The target is a YlxR domain-containing protein from Chloroflexota, and the sequence used here may be one domain of it.

Target sequence: MYQTKHIPIRTCVGCGAKEPQKNFIKIIRTKEKSIVIKLNNISDKDKSEGRSVYLCRSFNCWTEAIKKGKIERNIKANLSDKDKIIISEYMAKYRL

Its site is a mostly helical surface, and the binder is a 119-residue nanobody.

Starting sequence: QVQLQESGGGLVQAGGSLRLSCAASGISLSENIMAWYRQTPGKQRERIAIIIFLGITNYVDSVKGRFTISRDDAKNTMYLQMNSLIPEDTAVYYCNLNRLPRNPYVQFWGRGTQVTVSS

Structure prediction before any mutation:
């Protein structure tokens, strides 16, 4: 009955670290062109979510990625100032 | 240790302007999340403006276009420029800092400054 789940390895867009996806946050540009932020493994279903990037749960990775435009390049969309603030507050609350 | 001190409040006629200051000691404002909150009697404290790194800001709809948050890192001081004031802006205004990225998560608050807008 029990199955071993494979947890994919992803790369942090900020620092390049390669870790199980559960160790990252996920930023998604949806097909509707909205920005969604998820902790990994929050959703059991992965519908057609669109382009995604992963970040360490580290404020440094967030600040480096946004300063150098790495998130926007990878999702091919701009983050609004509201989106940047929401992510920054999320990263402030969570520690590794 | 860490202290935030608001100033610049007072009584002003509707349509007037005020500039609030929040001076910080014991902590640098740079690279931290700073915000202005306000509270009227009987209501919960409301965040009205926020500033993060790179000078990125956001406002609640009720103050957009009238209020401007800013930060002077050299003076270690945050500001709120309040224009076109209305009686509904009457409140105690609080400075808030979220220290980043630290364990534990820590917030700091000022003692507040009263703003009263007369009709």
């Amino acid at each position: 009955m029990y199955q071993t789940k494979h947890i994919p390895i992803r790369t942090c867009v900020g620092c390049g670290a390669k870790e199980p996806q559960k160790n990252f946050i996920k930023i998604i540009r949806t097909k509707e062109k909205s920005i969604v932020i998820k902790l990994n493994n929050i959703s059991d279903k992965d519908k057609s979510e669109g382009r995604s990037v992963y970040l360490c749960r580290s404020f440094n990775c967030w600040t480096e990625a946004i300063k150098k435009g790495k998130i926007e390049r990878n999702i091919k969309a701009n983050l609004s100032d509201k989106d940047k603030i929401i992510i920054s507050e999320y990263m402030a609350k969570y520690r590794l | 240790q860490v202290q935030l001190q608001e100033s610049g409040g007072g009584l002003v006629q509707a349509g007037g302007s005020l500039r609030l200051s929040c001076a910080a000691s014991g902590i640098s404002l740079s690279e931290n999340i700073m915000a202005w909150y306000r509270q009227t009697p009987g209501k919960q404290r409301e965040r009205i403006a926020i500033i993060i790194f790179l000078g990125i800001t956001n406002y609640v709809d009720s103050v957009k276009g009238r209020f401007t948050i800013s930060r002077d890192d050299a003076k270690n001081t945050m500001y709120l420029q309040m224009n076109s004031l209305i009686p509904e802006d009457t409140a105690v205004y609080y400075c808030n800092l979220n220290r980043l990225p630290r364990n534990p998560y820590v917030q700091f608050w000022g003692r507040g400054t009263q703003v009263t807008v007369s009709s």

Numbering is sequential along each chain, with no antibody scheme. At the start, binder Phe53 lies against target Phe59, Trp62, Thr63 and Ile66. Binder Ile33, Ile50, Ile52 and Ile56 cover the helical face running from target Asp81 to Glu89, and framework Arg47 forms a salt bridge with that glutamate. CDR3 meets target Phe59, Ala92 and Lys93. All structures and binding outcomes here are predictions, untested by experiment.

Per the model, I56Y+L100H probably impairs recognition of the target. In the starting design, CDR2 Ile56 rests on target Asp81, Lys84 and Ile85, and CDR3 Leu100 on target Phe59 and Ala92. The mutant cannot be placed reliably. Rings may fit these spots less well than aliphatic side chains, but the two effects cannot be separated. The starting design remains the running best.

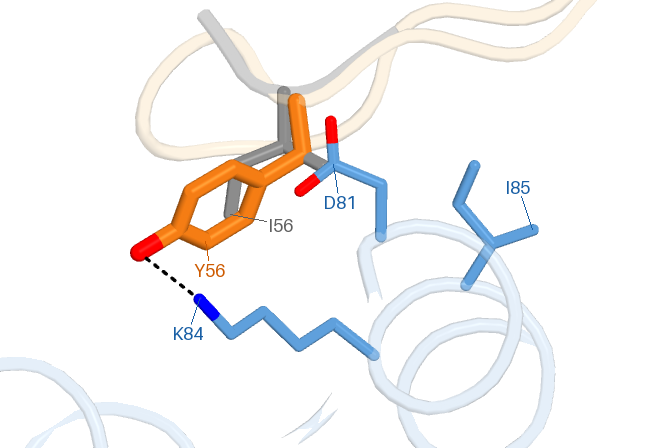
I56Y beside target Asp81, Lys84 and Ile85, with the old side chain gray, the new one orange and target residues blue. Only one of the repeated predictions is pictured each time, with dashes for its possible hydrogen bonds; the text follows the consensus of the predictions, so the two can differ.

The I52L+Y105W pair sharply reduces predicted affinity. CDR2 Ile52 normally sits against target Lys84, Ile85 and Ser88, while CDR3 Tyr105 covers target Ala92 and Lys93. Both substitutions keep the chemical class, which suggests that shape matters at one or both positions, though there is no dependable complex to inspect.

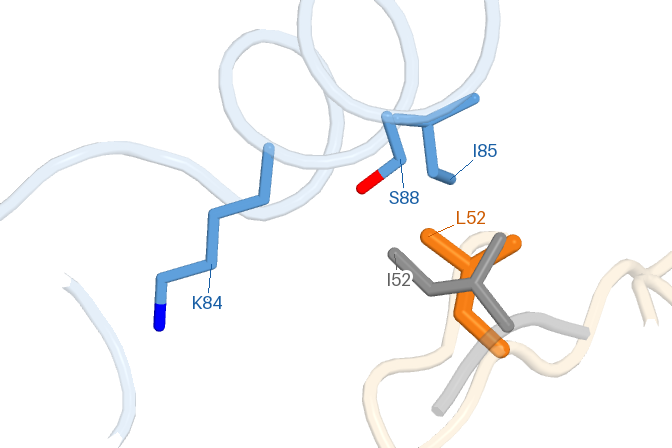
I52L with target Lys84, Ile85 and Ser88.

If L100V were made, binding would probably be improved. Binder Val100 touches the same target residues as the leucine, Phe59 and Ala92, so the contacts alone do not explain the gain. A shorter, beta-branched side chain may fill this nonpolar spot with less strain. L100V enters the running best.

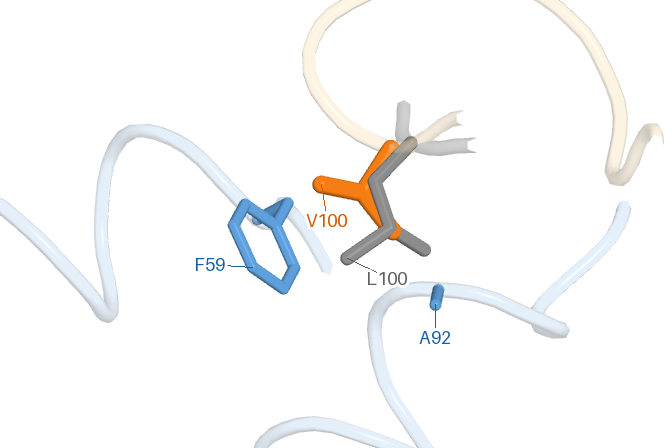
L100V with target Phe59 and Ala92.

According to the model, F53G probably impairs recognition severely. In the running best, this CDR2 ring contacts target Phe59, Trp62, Thr63, Ile66 and Lys67, and with glycine no reliable binding mode emerges. The likely cost is the uncovering of a largely hydrophobic patch, perhaps along with a looser loop. Phe53 stays.

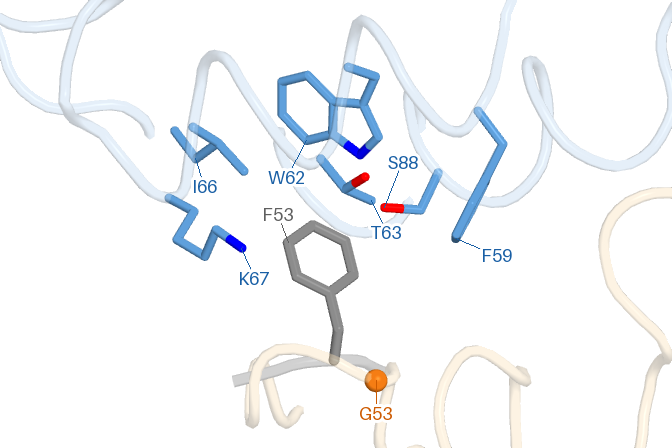
F53G with target Phe59, Trp62, Thr63, Ile66, Lys67 and Ser88.

The N98Q+R99A substitutions in CDR3 enhance predicted affinity. Binder Asn98 has no lasting contact, whereas Gln98, one methylene longer, hydrogen-bonds to target Glu89. Position 99 has no consistent partner as either arginine or alanine. The new bond is a plausible cause, although neither substitution is tested alone. Both are carried forward.

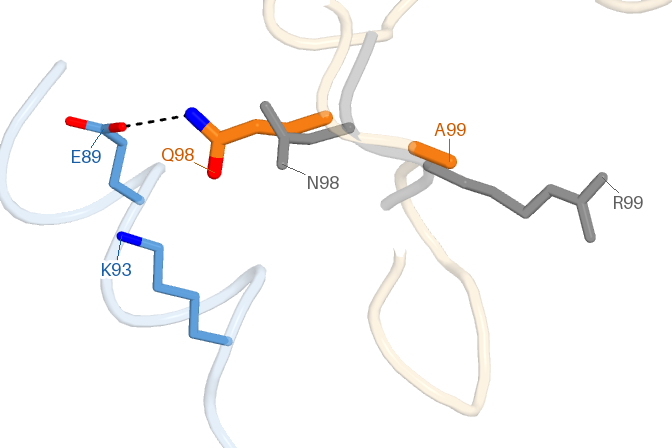
N98Q+R99A with target Glu89 and Lys93.

With N58F, binding would probably be badly compromised. CDR2 Asn58 only grazes target Ile85, while phenylalanine lies against both Lys82 and Ile85. Elsewhere, binder Ile52 loses target Lys84, and a salt bridge that the running best makes between binder Glu31 and target Lys67 disappears. The ring may gain its local contact by displacing the rest of the interface, and it is not kept.

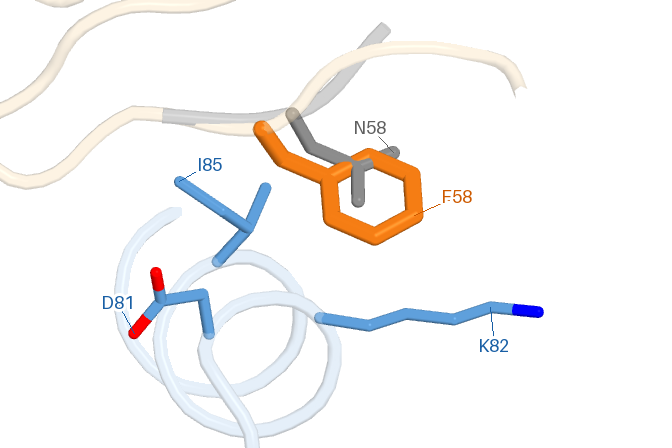
N58F with target Asp81, Lys82 and Ile85.

The model indicates that I52L+I56V probably weakens recognition greatly. Binder Leu52 retains target Lys84, Ile85 and Ser88, but the shorter Val56 keeps only Asp81 and Lys84, giving up Ile85. Binder Asn58 settles onto Ile85, while binder Phe53 loses target Trp62 and Ile66 and the Glu31 bridge breaks. These conservative changes appear to disturb the seating of CDR2 as a whole, so both isoleucines stay.

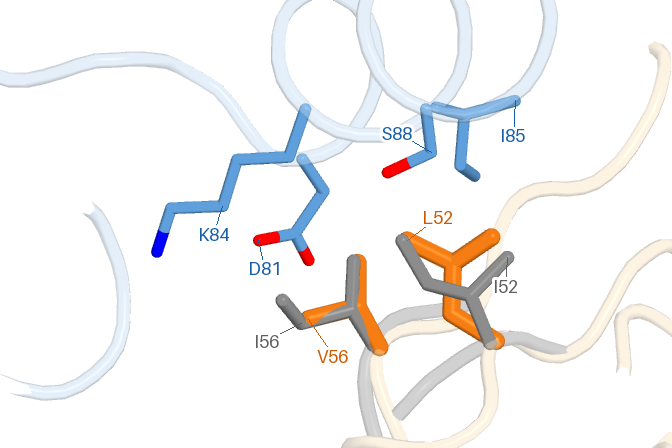
I52L+I56V with target Asp81, Lys84, Ile85 and Ser88.

The Q98R+V100L pair strongly reduces computed affinity. Binder Arg98 replaces the hydrogen bond to target Glu89 with a salt bridge, Leu100 still meets target Phe59 and Ala92, and the binder's Glu31 bridge is lost. Reversing the earlier L100V gain probably contributes. Arginine may also be crowded at Glu89, which already pairs with binder Arg47. The running best is unchanged.

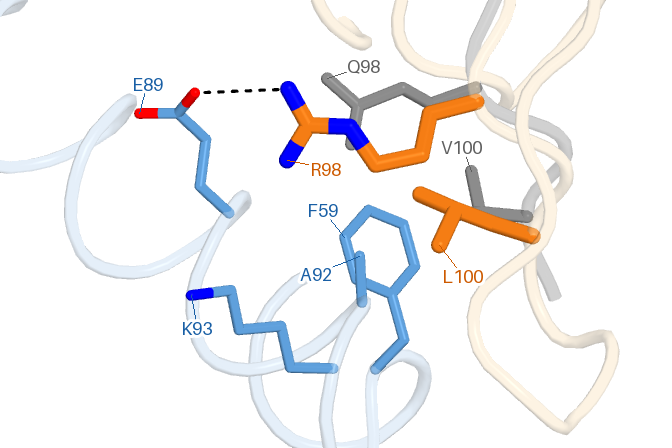
Q98R+V100L with target Phe59, Glu89, Ala92 and Lys93.

If I52A+Y105E were made, binding would probably be much weaker. Binder Ala52 loses target Lys84 and only brushes Ile85 and Ser88. Binder Glu105 loses target Ala92 and hardly reaches Lys93, despite their opposite charges. The nanobody shifts: its Phe53 gains target Ser88 and loses Lys67, its Leu54 gains Ile66, its Val100 leaves Phe59, and its Glu31 bridge opens. Lost nonpolar bulk plausibly lets it slide, and the mutant is dropped.

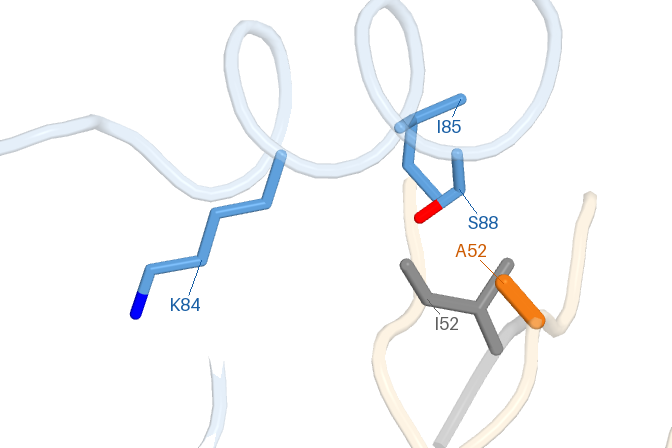
I52A with target Lys84, Ile85 and Ser88.

Per the model, V100Y+Y105T probably does severe harm to recognition. Binder Tyr100 lies against target Arg95 instead of Phe59 and Ala92, as though too large for the valine's place. Binder Thr105 keeps no stable hold on target Ala92 or Lys93. CDR3 thus gives up its original packing at both positions, and neither substitution is retained.

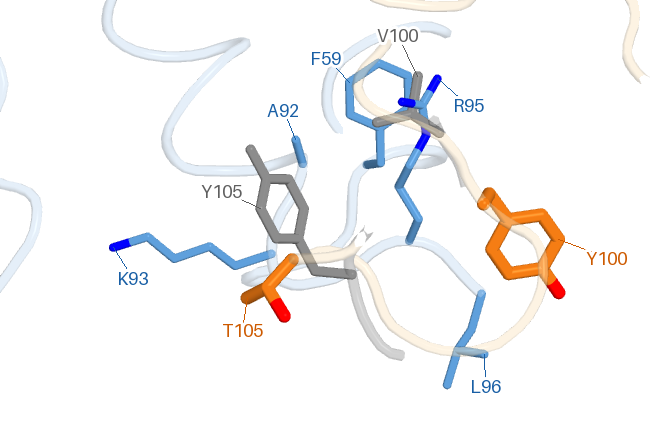
V100Y+Y105T with target Phe59, Ala92, Lys93, Arg95 and Leu96.

The I33Q substitution greatly reduces modelled affinity. CDR1 Ile33 contacts target Ser88 and Glu89, but glutamine keeps only Ser88. Binder Asn58 gains target Ile85, while binder Ile52 loses target Lys84 and the Glu31 bridge goes. A flexible, polar amide seems a poor replacement for compact packing against this helix. Ile33 stays.

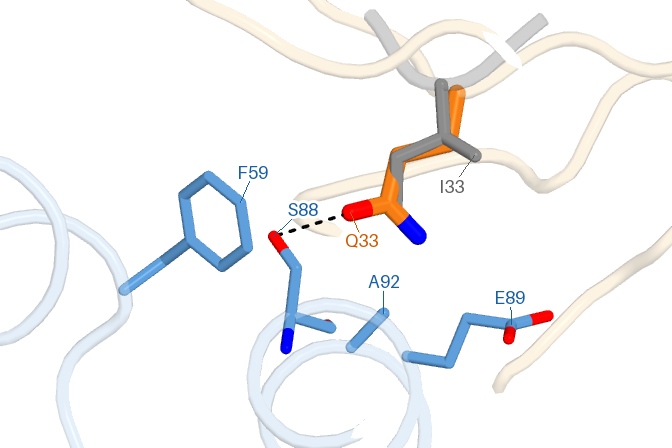
I33Q with target Phe59, Ser88, Glu89 and Ala92.

Were L54Q+Y105D introduced, binding would probably suffer heavily. CDR2 Leu54 rests on target Lys67, which glutamine only skims, and binder Asp105 loses the tyrosine's contacts with target Ala92 and Lys93. Lysine has a long hydrocarbon stem, and these two may suit a partner that lies along it better than a polar replacement. The running best stands.

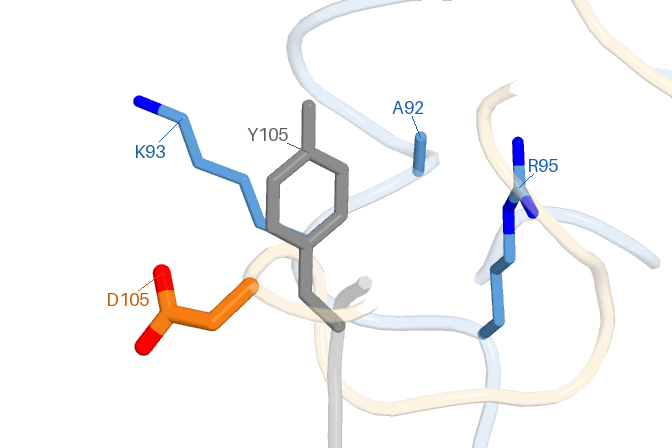
Y105D with target Ala92, Lys93 and Arg95.

In the model, I52L+V100Q probably impairs recognition severely. No trustworthy complex shows what becomes of binder position 52 on target Lys84, Ile85 and Ser88, or of position 100 on target Phe59 and Ala92. Burying an amide at the latter spot could be costly. Every mutant carrying I52L fares much worse, but always with a second substitution, so its own share is uncertain. Neither is kept.

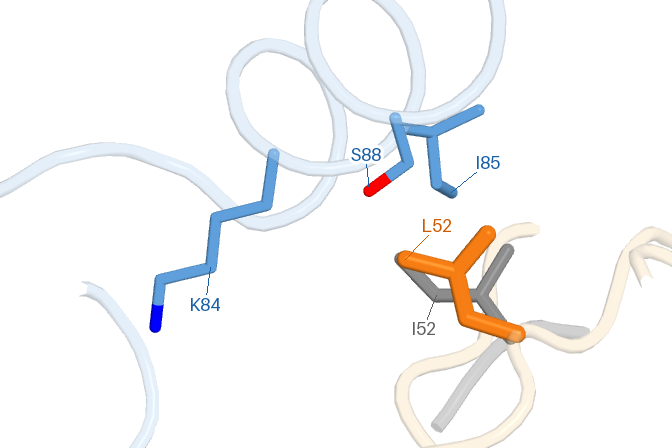
I52L beside target Lys84, Ile85 and Ser88.

The Q98T+Y105I pair reduces predicted affinity. Binder Thr98 loses the hydrogen bond to target Glu89, while Ile105 preserves contact with target Ala92 and Lys93. New contacts appear from binder Pro101 to target Phe59 and from binder Asn103 to target Lys93, along with a backbone hydrogen bond between binder Arg102 and target Ala92. They apparently cannot offset losing the glutamine, the aromatic ring or both, and the mutant is set aside.

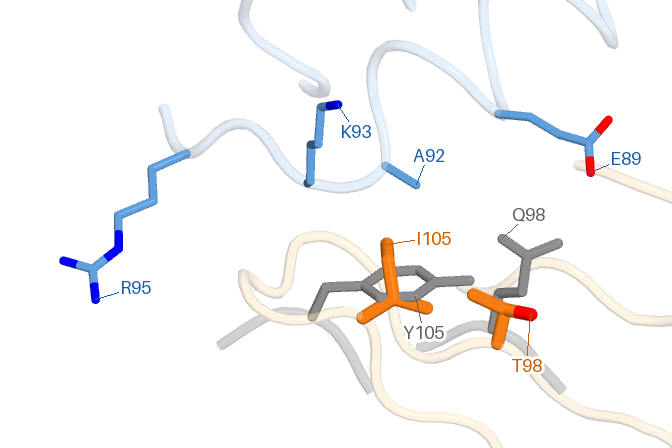
Q98T+Y105I with target Glu89, Ala92, Lys93 and Arg95.

If P101S+N103R were made, binding would probably be improved. In the running best, CDR3 Pro101 has no persistent contact and Asn103 just reaches target Arg95. In the mutant, Ser101 lightly touches Arg95, and Arg103 lies against target Leu96 and hydrogen-bonds to its backbone. The backbone of binder Ala99 also gains a hydrogen bond to Arg95.

This hold on the target's C-terminal tail seems to outweigh the closeness of two positive charges, binder Arg103 and target Arg95, and the loss of target Lys67 by binder Glu31 and Phe53. Removing proline may let the loop adjust, but the credit cannot be divided. Both substitutions join the running best.

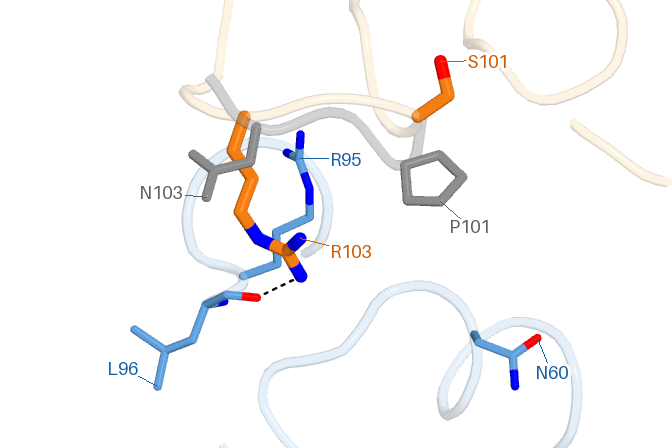
P101S+N103R with target Asn60, Arg95 and Leu96.

Per the model, I50R probably damages recognition greatly. CDR2 Ile50 sits against target Ile85 and Glu89, and the arginine mutant has no reliable placement. Even with a glutamate nearby, a long charged side chain probably fits poorly in this packed position. Ile50 stays.

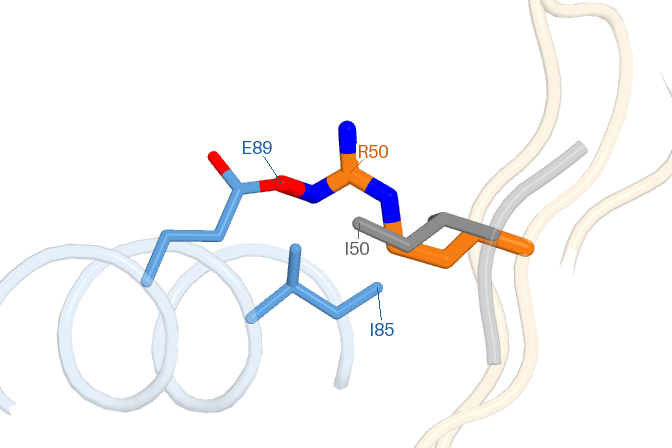
I50R with target Ile85 and Glu89.

The best design overall carries N98Q+R99A+V100 in place of the original three residues, together with P101S+N103R, so that every change, including L100V, lies in CDR3. It is predicted to bind far better than the start, and its interface is modelled with confidence.

Final sequence: QVQLQESGGGLVQAGGSLRLSCAASGISLSENIMAWYRQTPGKQRERIAIIIFLGITNYVDSVKGRFTISRDDAKNTMYLQMNSLIPEDTAVYYCNLQAVSRRPYVQFWGRGTQVTVSS

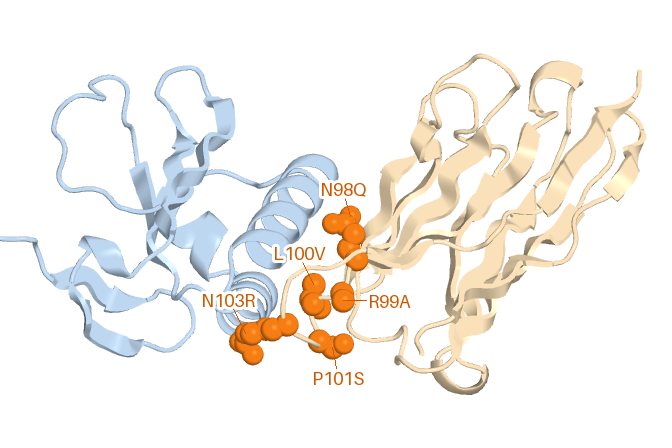
The whole final complex, with the target pale blue, the binder pale orange and side chains that differ from the start as orange spheres.

The predictions favor a binder that covers the target's helices with closely fitted hydrophobic side chains. Binder Phe53 supplies a ring for the patch of target Phe59, Trp62, Thr63 and Ile66, with Leu54 alongside on target Lys67. Isoleucines at binder positions 33, 50, 52 and 56 cover the face from target Asp81 to Glu89. Single substitutions support the choices at 33, 50 and 53, while the evidence at 52, 54 and 56 comes from pairs. In CDR3, a compact valine at 100 suits target Phe59 and Ala92, and no mutant that replaces Tyr105, over target Ala92 and Lys93, comes out ahead.

The favored polar contacts are specific. Binder Arg47 and Gln98 engage target Glu89, the backbones of binder Ala99 and Arg102 bond to target Arg95, and binder Arg103 holds target Leu96. The predictions argue against putting polar or charged groups in the hydrophobic positions, stripping those side chains away, or adding bulk at binder 58 and probably 100. A new contact or salt bridge is not enough in itself, and the gains here come from tuning CDR3 while leaving the CDR1 and CDR2 sequences alone.